# An antibody Fv on the charged helices and glycine loops of ComEA

The surface that this antibody Fv covers on the bacterial competence protein ComEA has two textures. Helices present a mixture of acidic and basic side chains, while the neighboring loops contain glycines that leave the backbone open to close approach.

Target sequence: MSTHLSVRRAVQVLICSLLPASVWAGPVDINSADAATIAKELQGIGLSKAQDIVEYREKNGAFKSADELRKIKGIGAKTLERNRVNIRMDSATAGARKGG

Starting Fv: VH: EVQLQQSGPELVQPGASVKISCKTSGYAFPTYKMHWVKQSHGKSLEWIGGISTFIGRTSYKQSFKDKATLTVDKSSSTAYMELNSLTSEDSAVYYCATYGFDYWGQGTLVTVSA VL: DILLTQSPAILSVSPGERVSFSCRASQSVDDDLHWFQQRINGSPRLLIEYADELASGIPSRFSGSGSGTDFTLTINSVESEDIADYYCQQDWDYPHTFGSGTKLEIK

The predicted pose of the binder on its target:
């Protein structure tokens, strides 16, 4: 009995230490997330386009609306609409945070 | 309208370096990114890397990280690629292209004498 | 690296015929697949972007289709000025890659 429990605990510990801490999808804040996160969470946006999103906000400041993503080449209306429910802009000014 | 004018052909010896220029006109420089592409004789196109012309951030295909250096001069609206330690394998036509690849330079032939 | 495999290597057709160029990606590139024309001694010219969007200034006889891994460029009625090499290219992931090309010959 203890041998089976020990093997299961060892396998679980090994799996946890080999896997990323968070492997789940959810909405993404396009004003703060890195390119890898953006590419992971938004459909039709690969790593190259996600890097363009990050560079756009570095040059122009925080996105003011999801529609502003269309200024990035290759992000058209279809791509935007497909992702609209997952796009957040809670960090309207890069690096600025609300009290709380 | 939009034009990318590249520097002229280069004939060089092995071990030398060359610096290719790509002067832009017809739109506001800097744009988001300038790309560089290699085309060896009888072969397909190969992306070398790109440079964000406003920020200066570069990205390179791994095989070119020690071969190519991308820079920009905002004041002259000119992008540059320097190729170092040239060998016969570097003989090719090299292109600059705008973000989205919708405008290309005329190409610069680099010939490395054997 | 994402490999783009173009087939066939050579297409030989008569003026007015319909031709199709195939490009297959080694993994999904969604619709981030673009087509270029390169005439002899010329620079590449963007024809189709994002699988099916005709680039500015490109004649309507050119069209593109596909998504994911399988893509097609079509010339509805081939004209003599279409003699060129045709390349597909992806910018989904780094490094960006090009296919090996298909040469179009006009009889």
């Amino acid at each position: 009995m203890s041998t089976h429990l020990s093997v299961r605990r060892a396998v679980q510990v090994l799996i946890c230490s080999l896997l990323p801490a968070s492997v789940w999808a959810g909405p993404v804040d396009i004003n703060s997330a890195d390119a890898a996160t953006i590419a992971k969470e938004l459909q039709g946006i690969g790593l190259s386009k996600a890097q363009d999103i990050v560079e756009y906000r570095e040059k122009n400041g925080a996105f003011k609306s999801a529609d502003e993503l269309r200024k990035i080449k290759g992000i058209g209306a279809k791509t935007l609409e497909r992702n609209r429910v997952n796009i957040r802009m809670d960090s309207a000014t890069a690096g600025a945070r609300k009290g709380g | 309208e939009v034009q990318l004018q590249q520097s002229g052909p280069e004939l060089v010896q092995p071990g030398a370096s060359v610096k290719i220029s790509c002067k832009t006109s017809g739109y506001a420089f800097p744009t988001y990114k300038m790309h560089w592409v290699k085309q060896s004789h009888g072969k397909s196109l190969e992306w070398i890397g790109g440079i964000s012309t406003f920020i200066g951030r570069t990205s390179y295909k791994q095989s070119f990280k020690d071969k190519a250096t991308l820079t920009v001069d905002k004041s002259s609206s000119t992008a540059y690629m320097e190729l170092n330690s040239l060998t016969s394998e570097d003989s090719a036509v090299y292109y600059c292209a705008t973000y989205g690849f919708d405008y290309w330079g005329q190409g610069t032939l680099v010939t490395v004498s054997a | 690296d994402i490999l783009l495999t173009q087939s066939p290597a050579i297409l030989s057709v008569s003026p007015g015929e319909r031709v199709s160029f195939s490009c297959r990606a080694s993994q999904s590139v969604d619709d981030d697949l673009h087509w270029f024309q390169q005439r002899i001694n010329g620079s590449p010219r963007l024809l189709i972007e994002y699988a099916d969007e005709l680039a500015s200034g490109i004649p309507s006889r050119f069209s593109g289709s596909g998504s994911g891994t399988d893509f097609t460029l079509t010339i509805n009625s081939v004209e003599s000025e279409d003699i060129a090499d045709y390349y597909c290219q992806q910018d989904w992931d780094y490094p960006h890659t090009f296919g090996s090309g298909t040469k179009l010959e006009i009889k």

Binder residues are marked VH or VL and numbered sequentially along each chain. Every structure here is computed, and each verdict on binding is a prediction drawn from a modeled interface, with nothing measured.

At the start, VH K33 and VH R57 face the acidic patch formed by target D52, E55 and E58. VL D30, D32 and E49 pair with target R82, K49 and K73, respectively, and VL W92 lies across target G44, I45 and G46.

## Trial 1. VH G100->R / VL H96->Y

VH G100->R / VL H96->Y is predicted to impair binding severely. The VH glycine only grazes target K73, whereas the arginine hydrogen-bonds to the backbone of target R70 and K71. VL 96 trades a faint contact with target S48 for one with K73. The Fv shifts, and although VH S52 gains a hydrogen bond to target E55, salt bridges to target E55, E58 and K73 break. The added bulk may push the charged partners out of register.

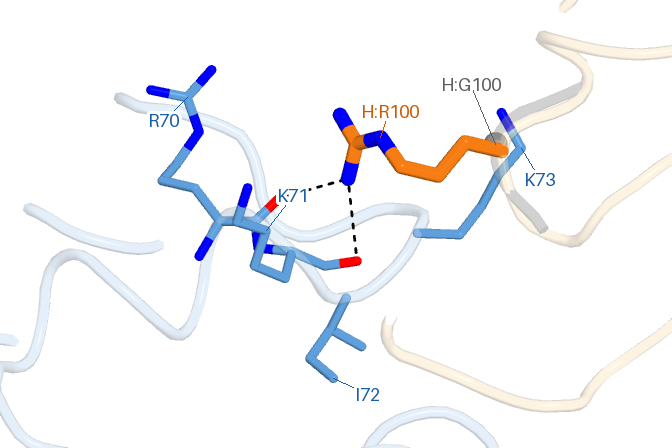
VH G100->R near target R70, K71 and K73, with the old binder laid onto the new pose, the old side chain gray, the new one orange and the target residues blue. Each close-up shows one of several predicted models, with close polar atoms joined by dashes; some don't hold up in repeat predictions, and the text doesn't count them.

## Trial 2. VL Y50->H / VL Y94->L

With VL Y50->H / VL Y94->L, the Fv is far less likely to bind than the starting design, by the model. The histidine still rests on target G74 but loses the tyrosine's hydrogen bond to that backbone and its packing against target K73. The leucine merely brushes target S48 and Q51, where VL Y94 covers target L47 and S48. Both replacements seem too short for these contacts.

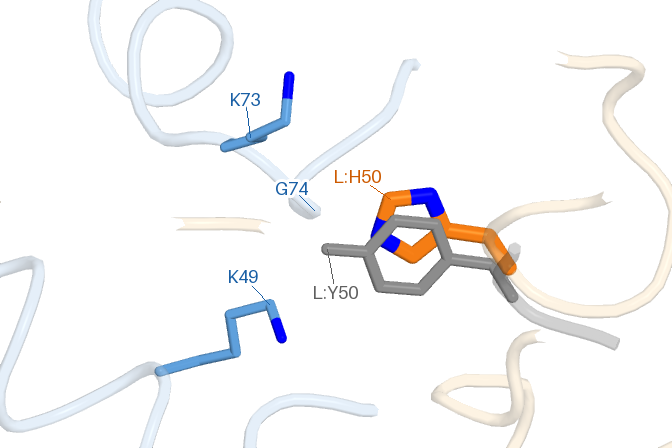
VL Y50->H beside target K49, K73 and G74.

## Trial 3. VH S52->F / VH R57->E / VH G100->S / VL W92->F

The combination VH S52->F / VH R57->E / VH G100->S / VL W92->F is predicted to diminish binding sharply. No reliable pose emerges, so only the old contacts offer clues. VH R57 forms salt bridges with target E55 and E58, which would probably repel a glutamate. Phenylalanine at VL 92 also offers the target's G44–G46 loop less surface than tryptophan.

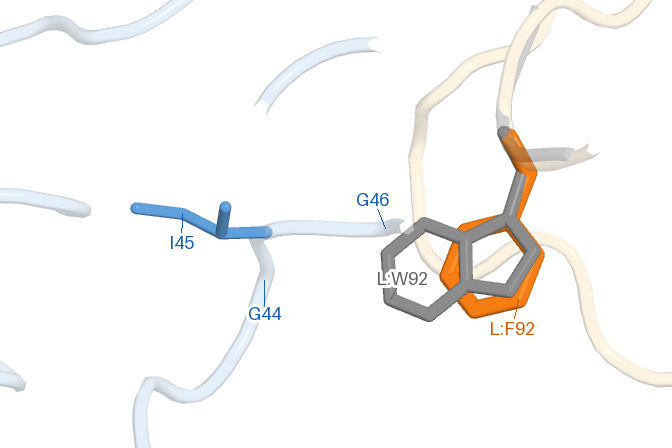
VL W92->F laid onto the earlier pose, with target G44, I45 and G46.

## Trial 4. VH P30->V / VH Y32->R / VH R57->F / VH G100->P

By the model, VH P30->V / VH Y32->R / VH R57->F / VH G100->P makes binding much less likely. The variant cannot be placed with confidence. It gives up the VH Y32 ring that leans on target Y56 and the VH R57 charge that complements target E55 and E58. Proline may also distort CDR-H3, but these effects cannot be separated.

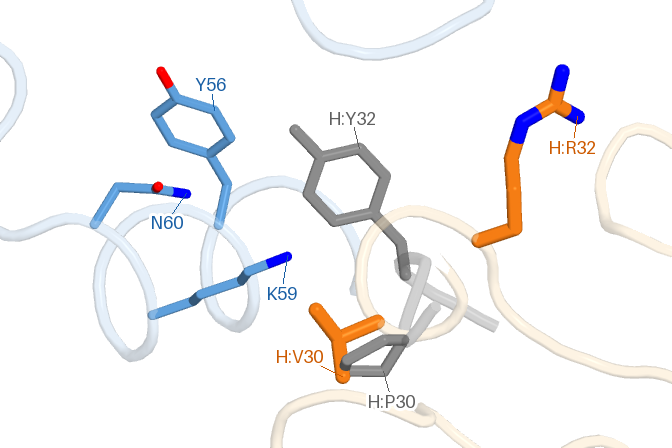
VH Y32->R / VH P30->V laid onto the earlier pose, near target Y56, K59 and N60.

## Trial 5. VH R57->F / VH Y99->V / VL D32->E / VL D91->G

Together, VH R57->F / VH Y99->V / VL D32->E / VL D91->G are predicted to impair binding greatly. The new contacts are uncertain. Besides removing the VH R57 charge, the set removes VH Y99, which hydrogen-bonds to target D52 and lies against target K73. Valine has neither its reach nor its hydroxyl. VL E32 keeps the charge that suits target K49, though on a longer side chain.

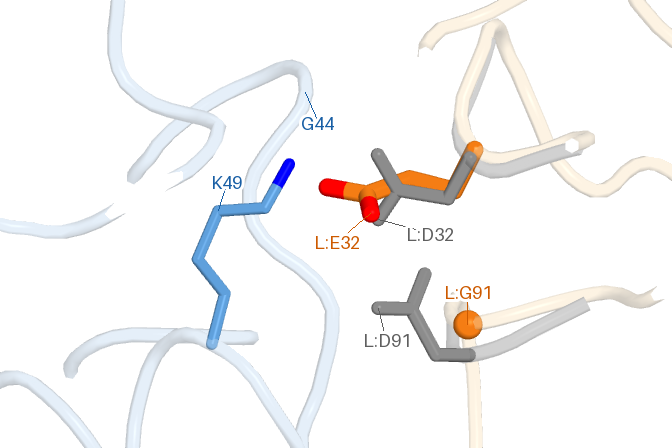
VL D32->E / VL D91->G laid onto the earlier pose, near target G44 and K49.

## Trial 6. VH F54->V / VH R57->K / VH Y99->S / VL D32->R

An Fv carrying VH F54->V / VH R57->K / VH Y99->S / VL D32->R is far less likely to bind, by the model. Its position on the target is unresolved. One plausible cause is the charge reversal at VL 32, which puts arginine where aspartate pairs with target K49. Serine at VH 99 would also forfeit the ring's packing against target D52 and K73.

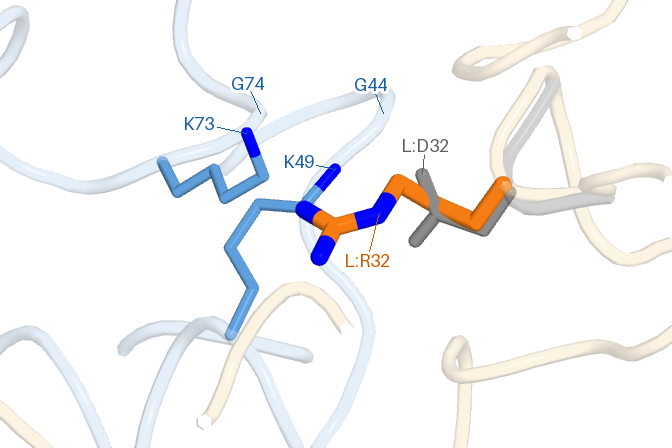
VL D32->R laid onto the earlier pose, among target G44, K49, K73 and G74.

## Trial 7. VH Y32->D / VH I55->L / VL D30->H / VL W92->H

VH Y32->D / VH I55->L / VL D30->H / VL W92->H is predicted to diminish binding. VH D32 exchanges packing on target Y56 for a salt bridge with target K59, and VH L55 reaches target E58 as well as E55. However, VL H30 settles against target G44 without the bridge to R82. VL H92 still covers the glycine loop but loses the main-chain hydrogen bonds to target L47 and S48. The VL losses may outweigh the VH gains.

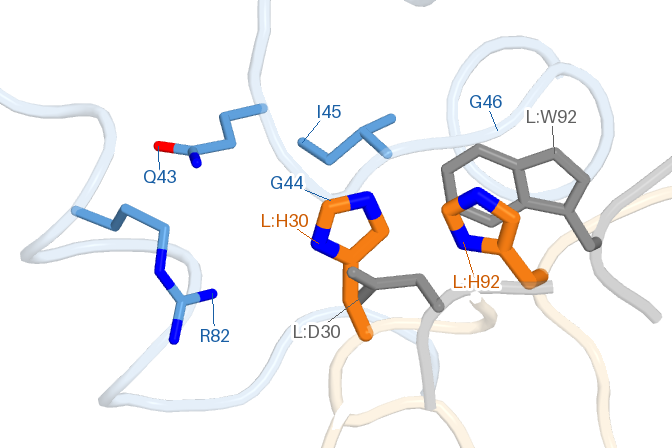
VL W92->H / VL D30->H with target G44, I45, G46 and R82.

## Trial 8. VH K33->I / VL D30->K / VL E49->D / VL Y50->W

The mutations VH K33->I / VL D30->K / VL E49->D / VL Y50->W are predicted to impair binding heavily, so the starting design remains the running best. Without a trustworthy pose, disrupted charge pairing is a reasonable guess. Isoleucine cannot replace the VH K33 bridges to target D52 and E55, VL K30 would face the like-charged target R82, and the shorter VL D49 may not reach target K73.

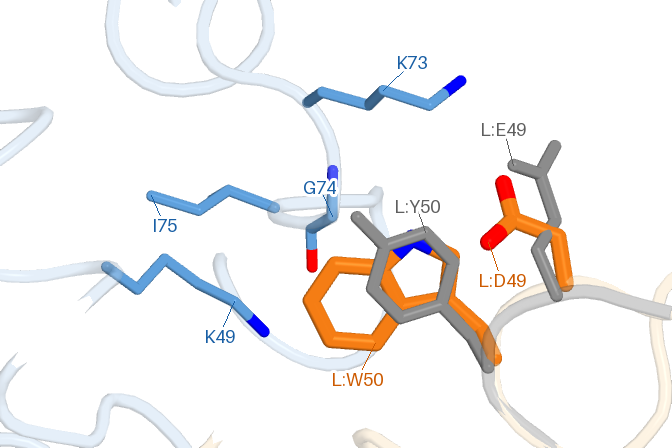
VL Y50->W / VL E49->D laid onto the earlier pose, near target K49, K73 and G74.

## Trial 9. VH A28->D / VH P30->T / VH F54->A / VL D31->E

VH A28->D / VH P30->T / VH F54->A / VL D31->E is predicted to improve binding, and all four mutations pass into the running best. Where proline scarcely meets target K59, VH T30 hydrogen-bonds to it through both backbone and side chain. The small VH A54 still packs against that lysine. VL E31 forms a salt bridge with target K78 that the shorter aspartate does not, while VH 28 stays out of steady contact. The new polar contacts apparently outweigh the loss of the bridges from VH R57 to target E55 and from VL D30 to target R82.

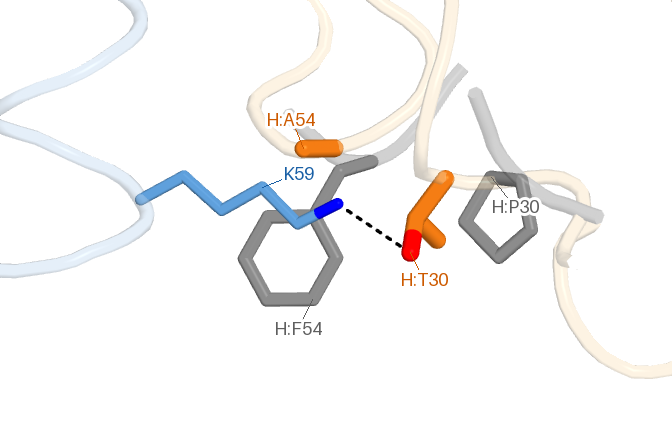
VH F54->A / VH P30->T around target K59.

## Trial 10. VH I55->L / VL D32->V

Relative to the new running best, VH I55->L / VL D32->V is predicted to diminish binding steeply. Valine loses the salt bridge to target K49 and only skims target G44. VH L55 keeps its contact with target E55 but leaves E58, and VL Y50 comes away from target K73. VH R57 regains its bridge to target E55 without rescuing the design. Depriving target K49 of its partner is a likely cost, though it is not isolated here.

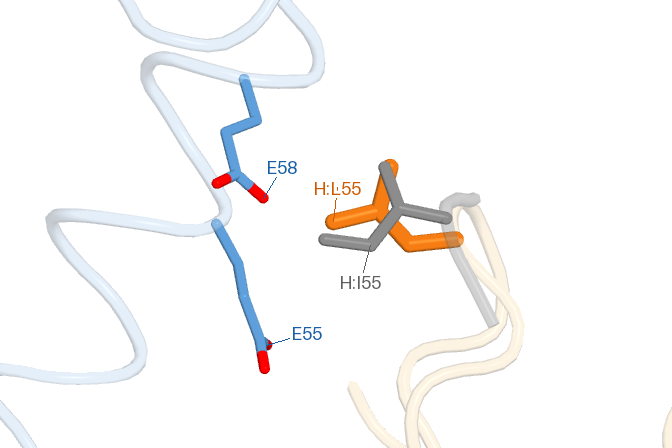
VH I55->L beside target E55 and E58.

## Trial 11. VL E31->F / VL Y94->F

VL E31->F / VL Y94->F leaves predicted binding about unchanged and is not carried forward. VL F94 keeps the packing on target L47 and S48 and adds Q51, suggesting that the ring matters more than the hydroxyl. VL F31 loses the bridge to target K78 and finds no steady partner. That bridge may be worth little, or renewed pairing of VH R57 with target E55 may offset its loss.

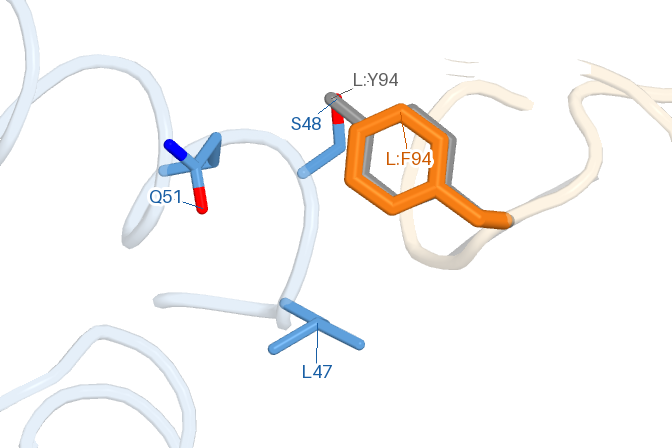
VL Y94->F against target L47, S48 and Q51.

## Trial 12. VH T30->Y / VL W92->H

After VH T30->Y / VL W92->H, the Fv is much less likely to bind, by the model. No dependable pose is found. Bulky tyrosine probably cannot reproduce the threonine's hydrogen bonds to target K59. Histidine at VL 92 may again cost the backbone pairing with target L47 and S48, as in trial 7.

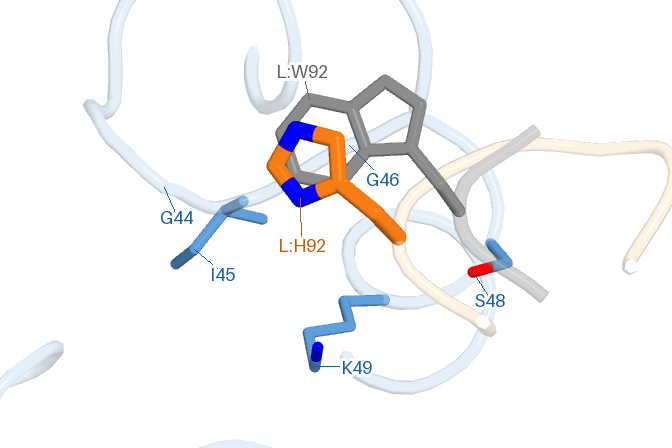
VL W92->H with target G44, I45, G46 and S48.

## Trial 13. VH T30->N / VL Y94->S

The pair VH T30->N / VL Y94->S is predicted to impair binding severely. The geometry of the complex is uncertain. Asparagine can form hydrogen bonds, but its shape may suit target K59 less well than threonine's. Serine leaves no ring over target L47 and S48, a loss consistent with the results for leucine and phenylalanine at VL 94.

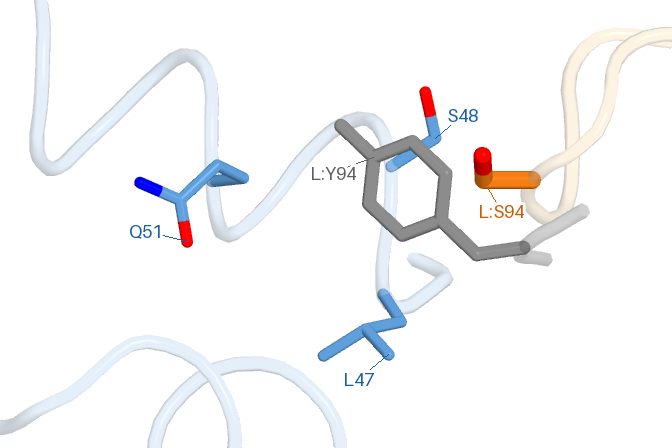
VL Y94->S near target L47, S48 and Q51.

## Trial 14. VH F101->Y / VL D30->E

The pair VH F101->Y / VL D30->E is predicted to boost binding and joins the running best. VL D30 makes only glancing contact with target G44 and R82. Glutamate, one methylene longer, hydrogen-bonds to the target G44 backbone and restores the salt bridge to R82. VH 101 goes from no steady contact to a light touch on target K73. Meanwhile, VH K33 loses its bridge to target D52, and VL Y50 its packing on target K73. The acid's longer reach is the most visible explanation, but neither mutation is tested alone.

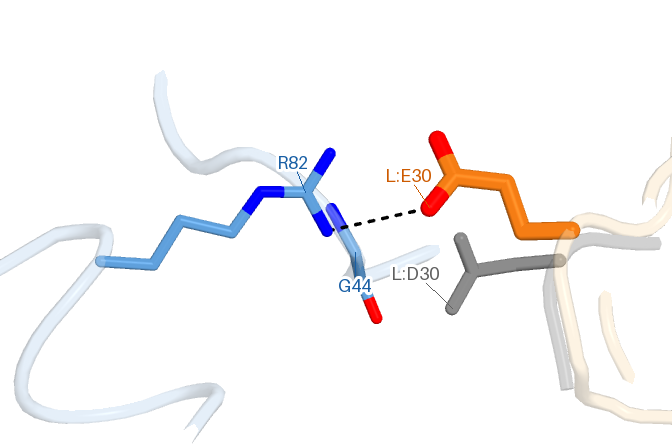
VL D30->E with target G44 and R82.

## Trial 15. VH T30->P / VH A54->L / VH R57->Y / VL E30->D

With VH T30->P / VH A54->L / VH R57->Y / VL E30->D, binding is far less likely, by the model, and the running best stands. The variant has no convincing pose. Reverting VH 30 and VL 30 presumably undoes the hydrogen bonds to target K59 and G44. VH Y57 cannot form a salt bridge with target E58, and VH L54 adds bulk beside target K59.

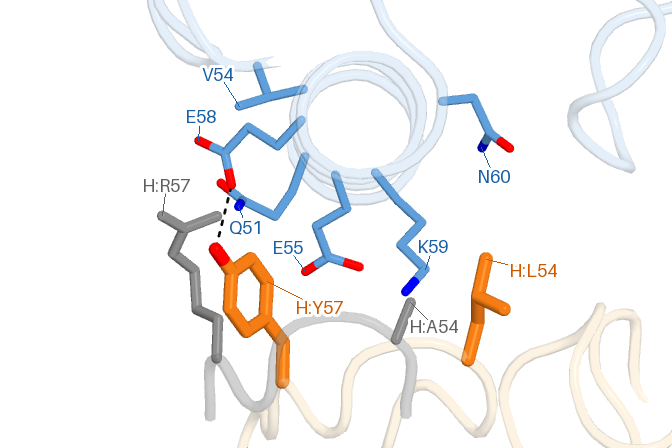
VH R57->Y / VH A54->L laid onto the earlier pose, along target E55, E58 and K59.

## The final design and what ComEA favors

The best design overall comes from trial 14 and is far more likely to bind than the start, by the model. It carries VH A28->D / VH P30->T / VH F54->A / VH F101->Y / VL D30->E / VL D31->E.

Final Fv: VH: EVQLQQSGPELVQPGASVKISCKTSGYDFTTYKMHWVKQSHGKSLEWIGGISTAIGRTSYKQSFKDKATLTVDKSSSTAYMELNSLTSEDSAVYYCATYGYDYWGQGTLVTVSA VL: DILLTQSPAILSVSPGERVSFSCRASQSVEEDLHWFQQRINGSPRLLIEYADELASGIPSRFSGSGSGTDFTLTINSVESEDIADYYCQQDWDYPHTFGSGTKLEIK

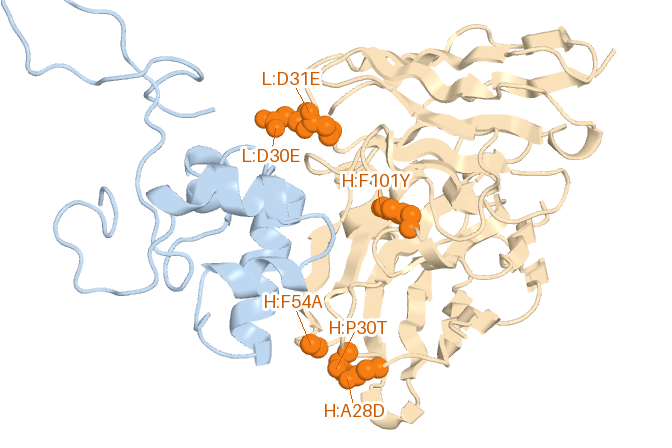
The whole final complex, with the target pale blue, the binder pale orange and the side chains that differ from the start as orange spheres.

Every trial combines mutations, so the preferences of single positions are inferred. The predictions favor charges matched patch by patch. Basic VH K33 and R57 meet target E55 and E58, with VH I55 packed alongside. Acidic VL E30 and D32 meet target R82 and K49, while VL E49 and VH D102 share target K73. Near target K59, the favored arrangement is a hydrogen-bonding threonine at VH 30, with alanine sufficient at VH 54.

Over and beside the loops, the predictions favor aromatic rings: tryptophan at VL 92 on target G44–G46, tyrosines at VL 50 and VH 99 on target G74 and K73, and tyrosine or phenylalanine at VL 94 on target L47 and S48. They disfavor designs that shrink these rings, neutralize or reverse the matched charges, or add bulk at VH 100 and VL 96 together.